The target is an elongation factor EFG domain-containing protein from Endopterygota.

Target sequence: MLEEAGLVLLEPIMQLEIVTPELHSASVIGDLGRRRAEIQEITLRKSDKIIRSLTPLSELLGYATKLRILTSGTGNFSLEFDSYRRMTCSDEQEAIRNITGF

Starting minibinder: SPRFRILQQSDGSILIIMQDGDEENEMLFEADDDEDLSISPSEPEPDEDGRRVVRVTITRSNGDEESLIFPEDKVSAIEKDDDGNITIFLN

In silico complex, binder last:
């Protein structure tokens, strides 16, 4: 079982914009920390926090449901495809193992 | 080439699949009981900053909306089928 030389694994990265009432913002930010999110900007408009991050798509499975739970249905989000990003060393090794069965 | 597939499910949910070769990544918008989520794709159009984007809006029965946004310059093609499913091909 030989993998091709020079194979580089990339993962899709999404720009995530979340709008949530300020009272739920700590829970939302804490959850993003568990998702390898890179928070880019947090702003406050009236009583809402607007949170912008770069987050791998693989971390967003079921995020719509999770955000509704975290914010009691008052938060919403949008996603924008950003780019592909090189996987971290340990993530890359695990992904290579899964592809090659090695 | 990489693509996003945005698929209406029989239970009313919307499944988003990002395919790149043998790799798949999924995001599921779960429908509540007796709810059917809808997909509303846009024509490419300028956003607030003048960038041209394709926007796919997912709408719940209560009118709540979530958006999936693709800068037009990163999109090579868009396909829509008769069932309302959307495939967005990336460069």
């Amino acid at each position: 079982m030989l993998e091709e030389a020079g194979l580089v694994l990339l993962e899709p990265i999404m720009q995530l914009e979340i709008v949530t009432p300020e009272l739920h913002s700590a829970s939302v930010i804490g959850d993003l920390g568990r998702r390898r999110a890179e928070i880019q900007e947090i702003t406050l408009r009236k009583s809402d926090k607007i949170i912008r991050s770069l987050t791998p798509l693989s971390e967003l499975l079921g995020y719509a449901t999770k955000l509704r739970i975290l914010t009691s249905g008052t938060g919403n989000f949008s996603l924008e495809f950003d780019s592909y990003r090189r996987m971290t060393c340990s993530d890359e090794q695990e992904a290579i193992r899964n592809i090659t069965g090695f | 080439s990489p693509r996003f597939r945005i698929l209406q499910q029989s239970d009313g949910s919307i499944l988003i699949i990002m395919q790149d070769g043998d790799e798949e990544n999924e995001m599921l918008f779960e429908a509540d009981d007796d709810e059917d989520l809808s997909i509303s794709p846009s024509e490419p159009e300028p956003d607030e900053d003048g960038r041209r984007v394709v926007r796919v809006t997912i709408t719940r029965s209560n009118g709540d909306e979530e958006s999936l946004i693709f800068p037009e310059d990163k999109v090579s093609a868009i396909e829509k089928d008769d069932d309302g499913n959307i495939t967005i091909f990336l460069n």

All structures and effects here are computed, with each outcome drawn from comparing predicted interfaces rather than from a measurement.

Q: What happens when the binder takes four swaps at once: Glu23 to Asn, Arg60 to Lys, Phe70 to Tyr and Lys74 to Leu?

A: The variant is predicted to bind far worse than the starting design, and cannot be placed reliably on the target. Lys74 originally hydrogen-bonds to the backbone of target Asp82, which a leucine side chain cannot do, and Arg60 rests against target Arg68. Either change could matter, but the trial cannot separate the four.

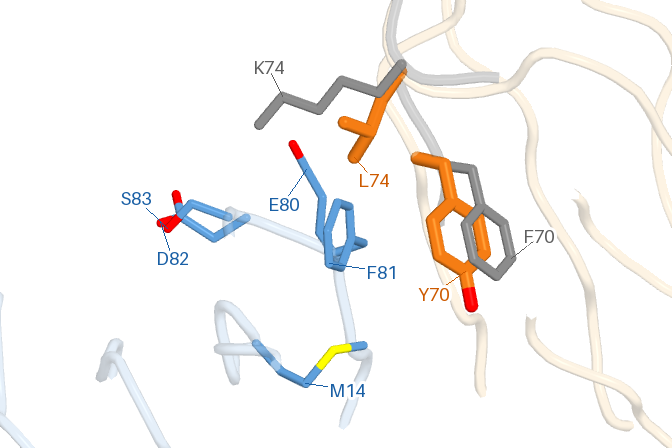
Lys74 to Leu and Phe70 to Tyr, overlaid on the earlier pose near target Glu80, Phe81 and Asp82, with old side chains gray, new ones orange and target residues blue. Only one of the repeated predictions is pictured each time, with dashes for its possible hydrogen bonds; the text goes by what most predictions agree on, which may be fewer bonds.

Q: What about Asn25 to Gly, in the binder's third strand?

A: This is expected to reduce affinity. Asn25 lies against target Leu57, whereas the glycine variant has no dependable pose. Glycine removes the side chain and tends to loosen strands, and either could be the cause.

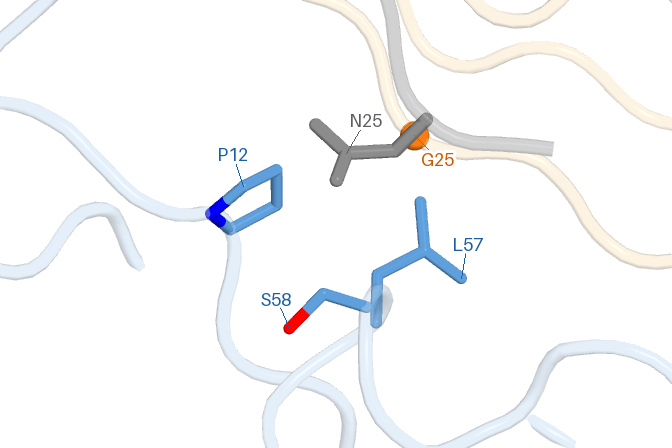
Asn25 to Gly beside target Pro12, Leu57 and Ser58.

Q: How does the binder fare with Glu26 to Gln, Arg60 to His, Leu68 to Lys and Ile69 to Thr?

A: The set is predicted to be strongly deleterious, leaving the binding mode uncertain. In the starting design, binder Leu68 touches target Leu79, while Ile69 forms backbone hydrogen bonds with target Leu79 and Phe81. A charged lysine plausibly suits this greasy strand pairing poorly, though it is not tested alone.

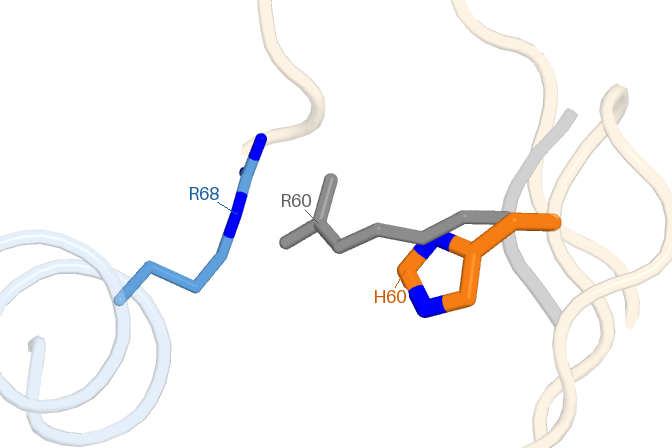
Arg60 to His near target Arg68, with the variant superposed on the earlier pose.

Q: What does Glu66 to Ala do in the binder's seventh strand?

A: It is expected to reduce affinity sharply, and no trustworthy pose emerges. Glu66 lies along target Asn76 and Phe77 and hydrogen-bonds to the backbone of the latter. Alanine probably lacks the reach and polarity to hold this end of the strand.

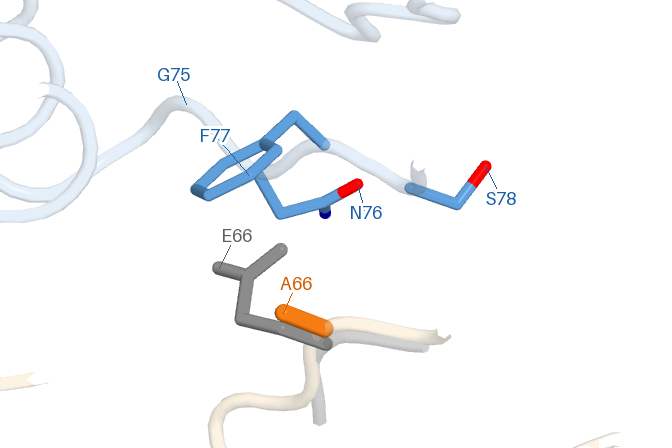
Glu66 to Ala alongside target Asn76, Phe77 and Ser78.

Q: And Leu68 to Ile, further along that strand?

A: The swap is predicted to be beneficial, and the variant becomes the running best. Isoleucine only grazes target Leu79, where leucine makes firmer contact, so the contacts do not explain the gain. One possibility is that its beta-branched side chain steadies the binder's strand.

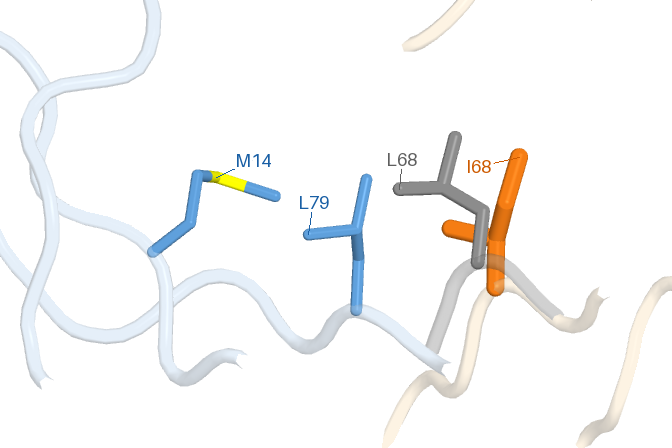
Leu68 to Ile near target Met14 and Leu79.

Q: What follows from Asp64 to Ser, also in the seventh strand?

A: This design is predicted to bind far better and takes over as the running best. Asp64 only brushes target Gly73, and serine has no lasting target contact. The binder even loses Glu66's hydrogen bond and Leu90's contact with target Phe81. Shedding a negative charge may help, but the contacts offer no explanation.

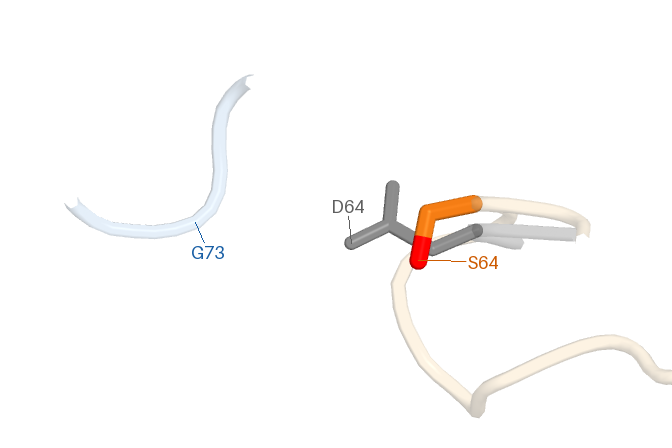
Asp64 to Ser near target Gly73.

Q: How does the binder respond to Asn25 to Val?

A: It is predicted to bind worse than the running best. Valine adds target Pro12 and Ser58 to the existing Leu57 contact, while binder Met18 picks up target Tyr84 and binder Leu90 regains target Phe81. These additions leave the setback unexplained, and show that more contact need not mean a better prediction.

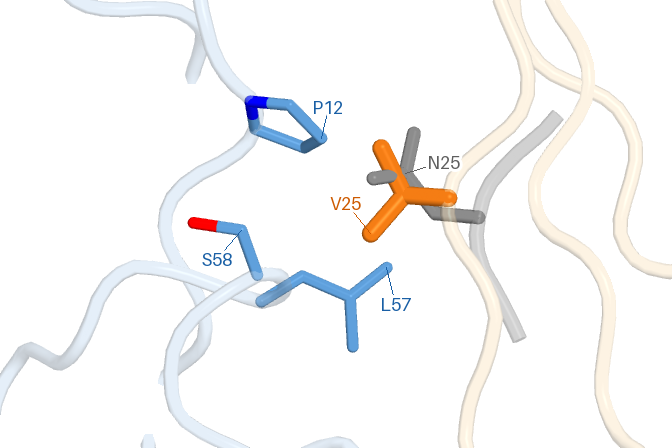
Asn25 to Val among target Pro12, Leu57 and Ser58.

Q: What about its neighbor in the binder, with Glu24 to Ile?

A: The predicted effect is strongly deleterious. Neither side chain keeps a steady contact with the target, so the cause is probably indirect, perhaps an effect on the binder's own fold or surface charge.

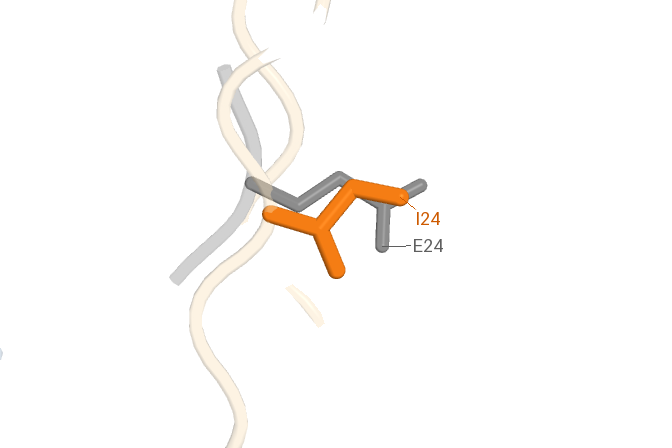
Glu24 to Ile, with no target residue close enough to draw.

Q: What if the binder reverses a charge, with Glu66 to Lys?

A: A large drop in affinity is expected. The binder adopts a different pose, in which Lys66 touches target Leu7 and forms a salt bridge with target Glu92, far from glutamate's partners, target Asn76 and Phe77. Together with the alanine result, this suggests that glutamate helps set the original placement.

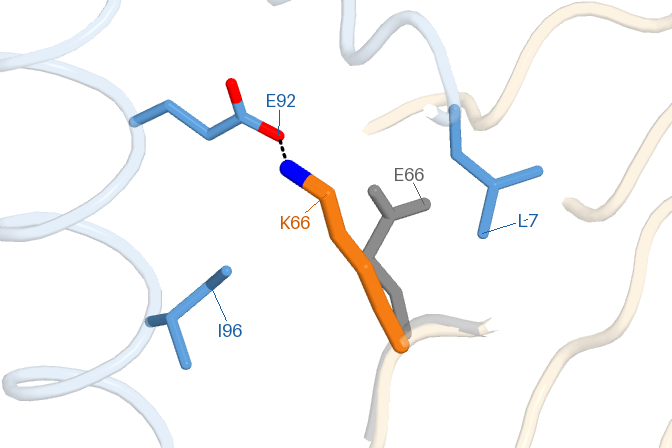
Glu66 to Lys near target Leu7, Glu92 and Ile96, with the old binder overlaid on the new pose.

Q: What comes of combining Glu23 to Ile, Asn62 to Asp, Ile68 to Val and Phe89 to Thr in the binder?

A: The combination is expected to enhance affinity, and all four swaps enter the running best. Glu23 has no steady partner, but Ile23 nestles against target Leu10, Pro12 and Tyr84, a patch suited to a nonpolar side chain. Binder Pro2 and Leu90 also gain target Phe81, and binder Met18 gains target Tyr84. Val68 still just skims target Leu79, and positions 62 and 89 stay clear of the interface. Ile23 is a plausible contributor, but no variant isolates it.

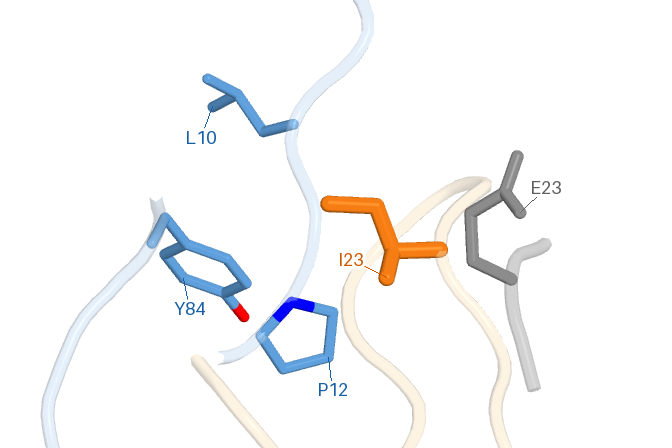
Glu23 to Ile next to target Leu10, Pro12 and Tyr84.

Q: How do Asn25 to Trp, Met27 to Trp, Phe29 to Tyr and Glu30 to Gln play out, in and just after the binder's third strand?

A: They are predicted to be highly deleterious, with no credible placement on the target. In the running best, Met27 fits against target Leu60, Phe77 and Leu79, Phe29 covers target Ala64 and Phe77, and Glu30 hydrogen-bonds to target Thr65. The larger rings may overcrowd this surface, though the blame cannot be divided.

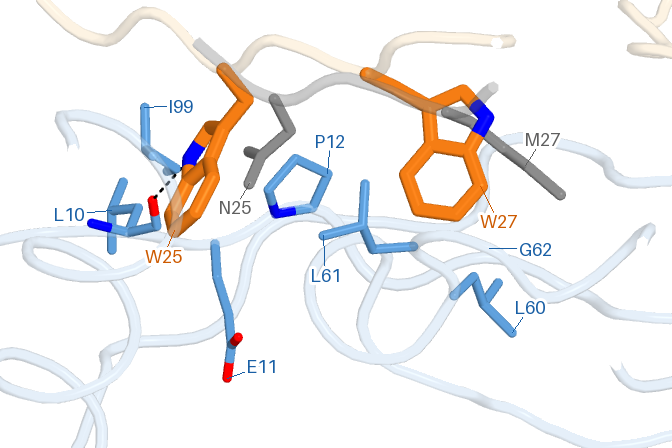
Met27 to Trp and Asn25 to Trp near target Pro12, Leu60 and Leu61.

Q: What does the binder's Arg60 to Ser do by itself?

A: It is expected to reduce affinity. Arg60 rests against target Arg68 despite their like charges, while serine hardly reaches it. The salt bridge between binder Asp32 and that target arginine also disappears. Arg60 may therefore help organize this charged cluster, outweighing any repulsion.

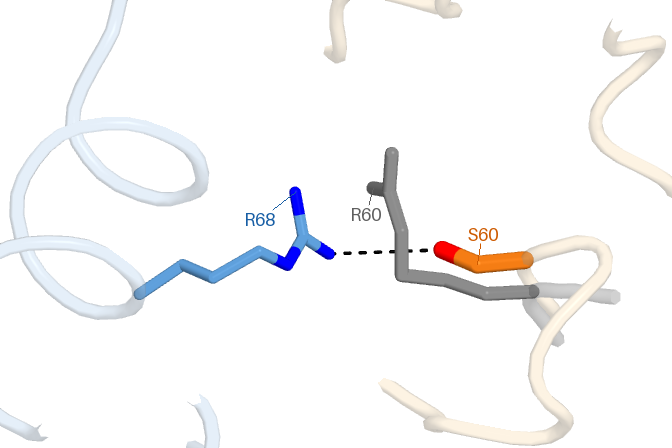
Arg60 to Ser opposite target Arg68.

Q: What about Glu35 to Asp, Arg51 to Lys, Ser67 to Thr and Val68 to Ile, all conservative binder swaps?

A: The variant is predicted to bind much worse, and its pose is unresolved. In the running best, Arg51 forms a salt bridge with target Glu80, and Ser67 sits against target Ser78 while pairing with the backbone of target Phe77 and Leu79. Threonine might crowd that pairing, but this is untested alone. Ile68 is a less likely culprit, given its earlier benefit over leucine.

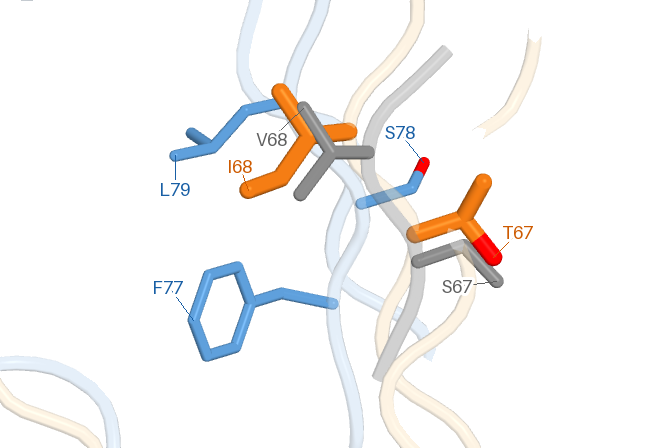
Ser67 to Thr and Val68 to Ile along target Phe77, Ser78 and Leu79.

Q: What is the effect of Met27 to Gly in the binder's third strand?

A: Affinity is expected to fall steeply. Methionine's contacts with target Leu60, Phe77 and Leu79 vanish, leaving only a faint touch on target Leu57. Binder Pro2, Met18 and Ile23 lose contacts too, suggesting that this flexible, nonpolar side chain anchors the wider interface.

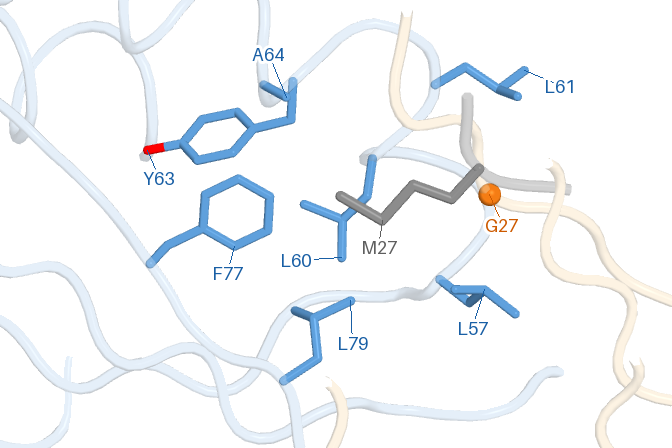
Met27 to Gly facing target Leu57, Leu60, Phe77 and Leu79.

Q: How does the binder do with Pro2 to Gly, Asn25 to Met, Leu28 to Met and Arg51 to Lys?

A: This set is predicted to be strongly deleterious. Gly2 gives up most of proline's contact with target Phe81 and Tyr84, Met25 trades target Leu57 for Glu11 and Ser58, and Met28 loses the backbone hydrogen bond to target Leu61. Binder Asp20 also lets go of target Tyr84. Lys51 keeps the salt bridge to target Glu80, and binder Ile23, Ile69 and Phe70 gain contacts, but apparently these cannot offset the combined losses.

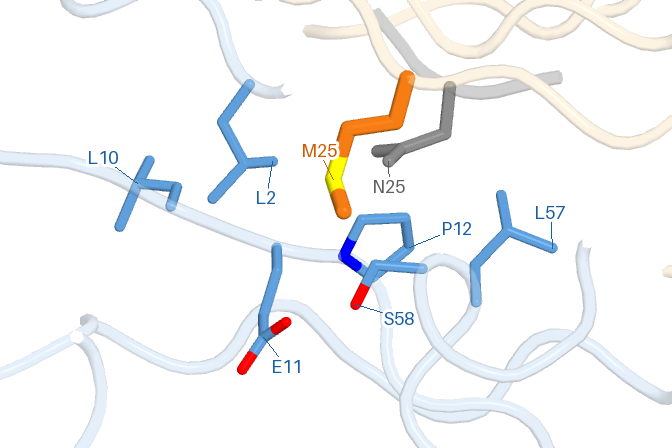
Asn25 to Met near target Glu11, Pro12, Leu57 and Ser58.

Q: What happens with Phe29 to Trp, Glu48 to Asp, Glu66 to Lys and Ser67 to Tyr in the binder?

A: The design is predicted to bind far worse, without a convincing pose. Phe29, Glu66 and Ser67 all contact target Phe77 in the running best, so that spot is disturbed from several sides. Lys66 is already very unfavorable alone in an earlier design, so this says little about the other swaps.

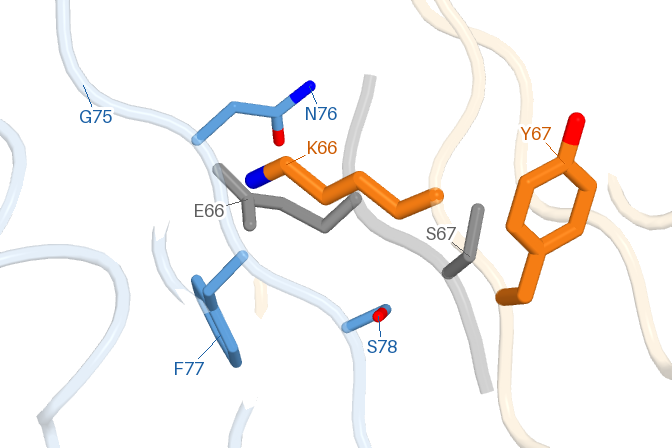
Glu66 to Lys and Ser67 to Tyr beside target Asn76, Phe77 and Ser78.

Q: And the binder swaps Phe4 to Leu, Glu26 to Leu, Leu28 to Ile and Ser67 to Asp?

A: They are expected to reduce affinity greatly, and the binder's position becomes uncertain. Phe4 normally leans on target Met14 and Phe81, while Leu28 and Ser67 make backbone hydrogen bonds to the target. Leucine may cover less than the aromatic ring, and aspartate generally suits strands poorly, but neither effect is isolated.

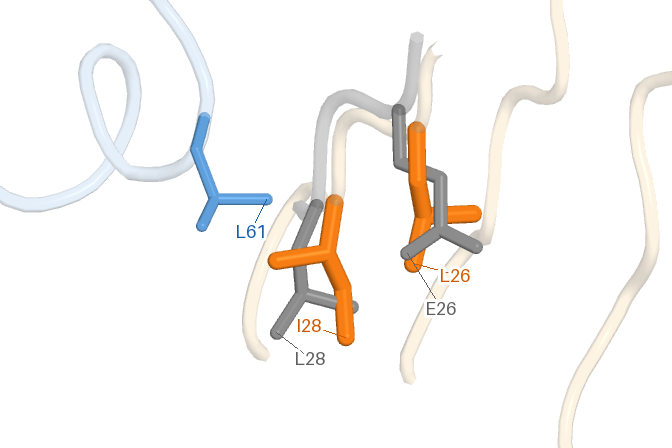
Leu28 to Ile and Glu26 to Leu near target Leu61, with the variant placed on the earlier pose.

The overall best design comes from the tenth trial and differs from the start by Glu23 to Ile, Asn62 to Asp, Asp64 to Ser, Leu68 to Val and Phe89 to Thr. It is predicted to bind far better than the starting design, with a confidently modelled interface.

Final sequence: SPRFRILQQSDGSILIIMQDGDIENEMLFEADDDEDLSISPSEPEPDEDGRRVVRVTITRSDGSEESVIFPEDKVSAIEKDDDGNITITLN

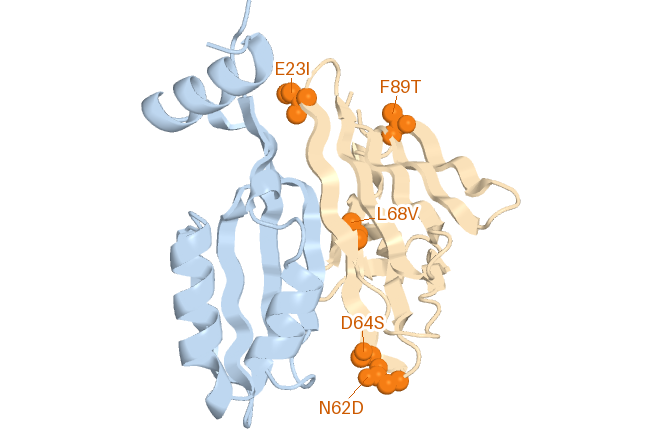
The whole final complex, with the target pale blue, the binder pale orange and side chains that differ from the start as orange spheres.

For this target, the predictions favor a binder that pairs with an exposed strand and covers the nonpolar surface beside it. Binder Ser67 and Ile69 supply backbone hydrogen bonds along target Phe77 to Leu79, and binder Leu28 adds one to target Leu61. Binder Met27 provides a flexible hydrophobic anchor, flanked by aromatic Phe29. Binder Pro2, Phe4, Met18, Ile23 and Leu90 extend the nonpolar cover around target Pro12, Phe81 and Tyr84.

At the binder's polar positions, the predictions favor glutamate at 66, asparagine at 25, arginine at 60, serine over aspartate at 64, and glutamate over isoleucine at 24. The best design also keeps salt bridges from binder Asp32 and Arg51 to target Arg68 and Glu80, respectively, and a beta-branched residue at binder position 68.

The predictions argue against glycine at binder positions 25 and 27, valine at 25, and alanine or lysine at 66. Bulkier rings at 25, 27 and 29 and replacements for Ser67 also look risky, though they are only tried alongside other swaps.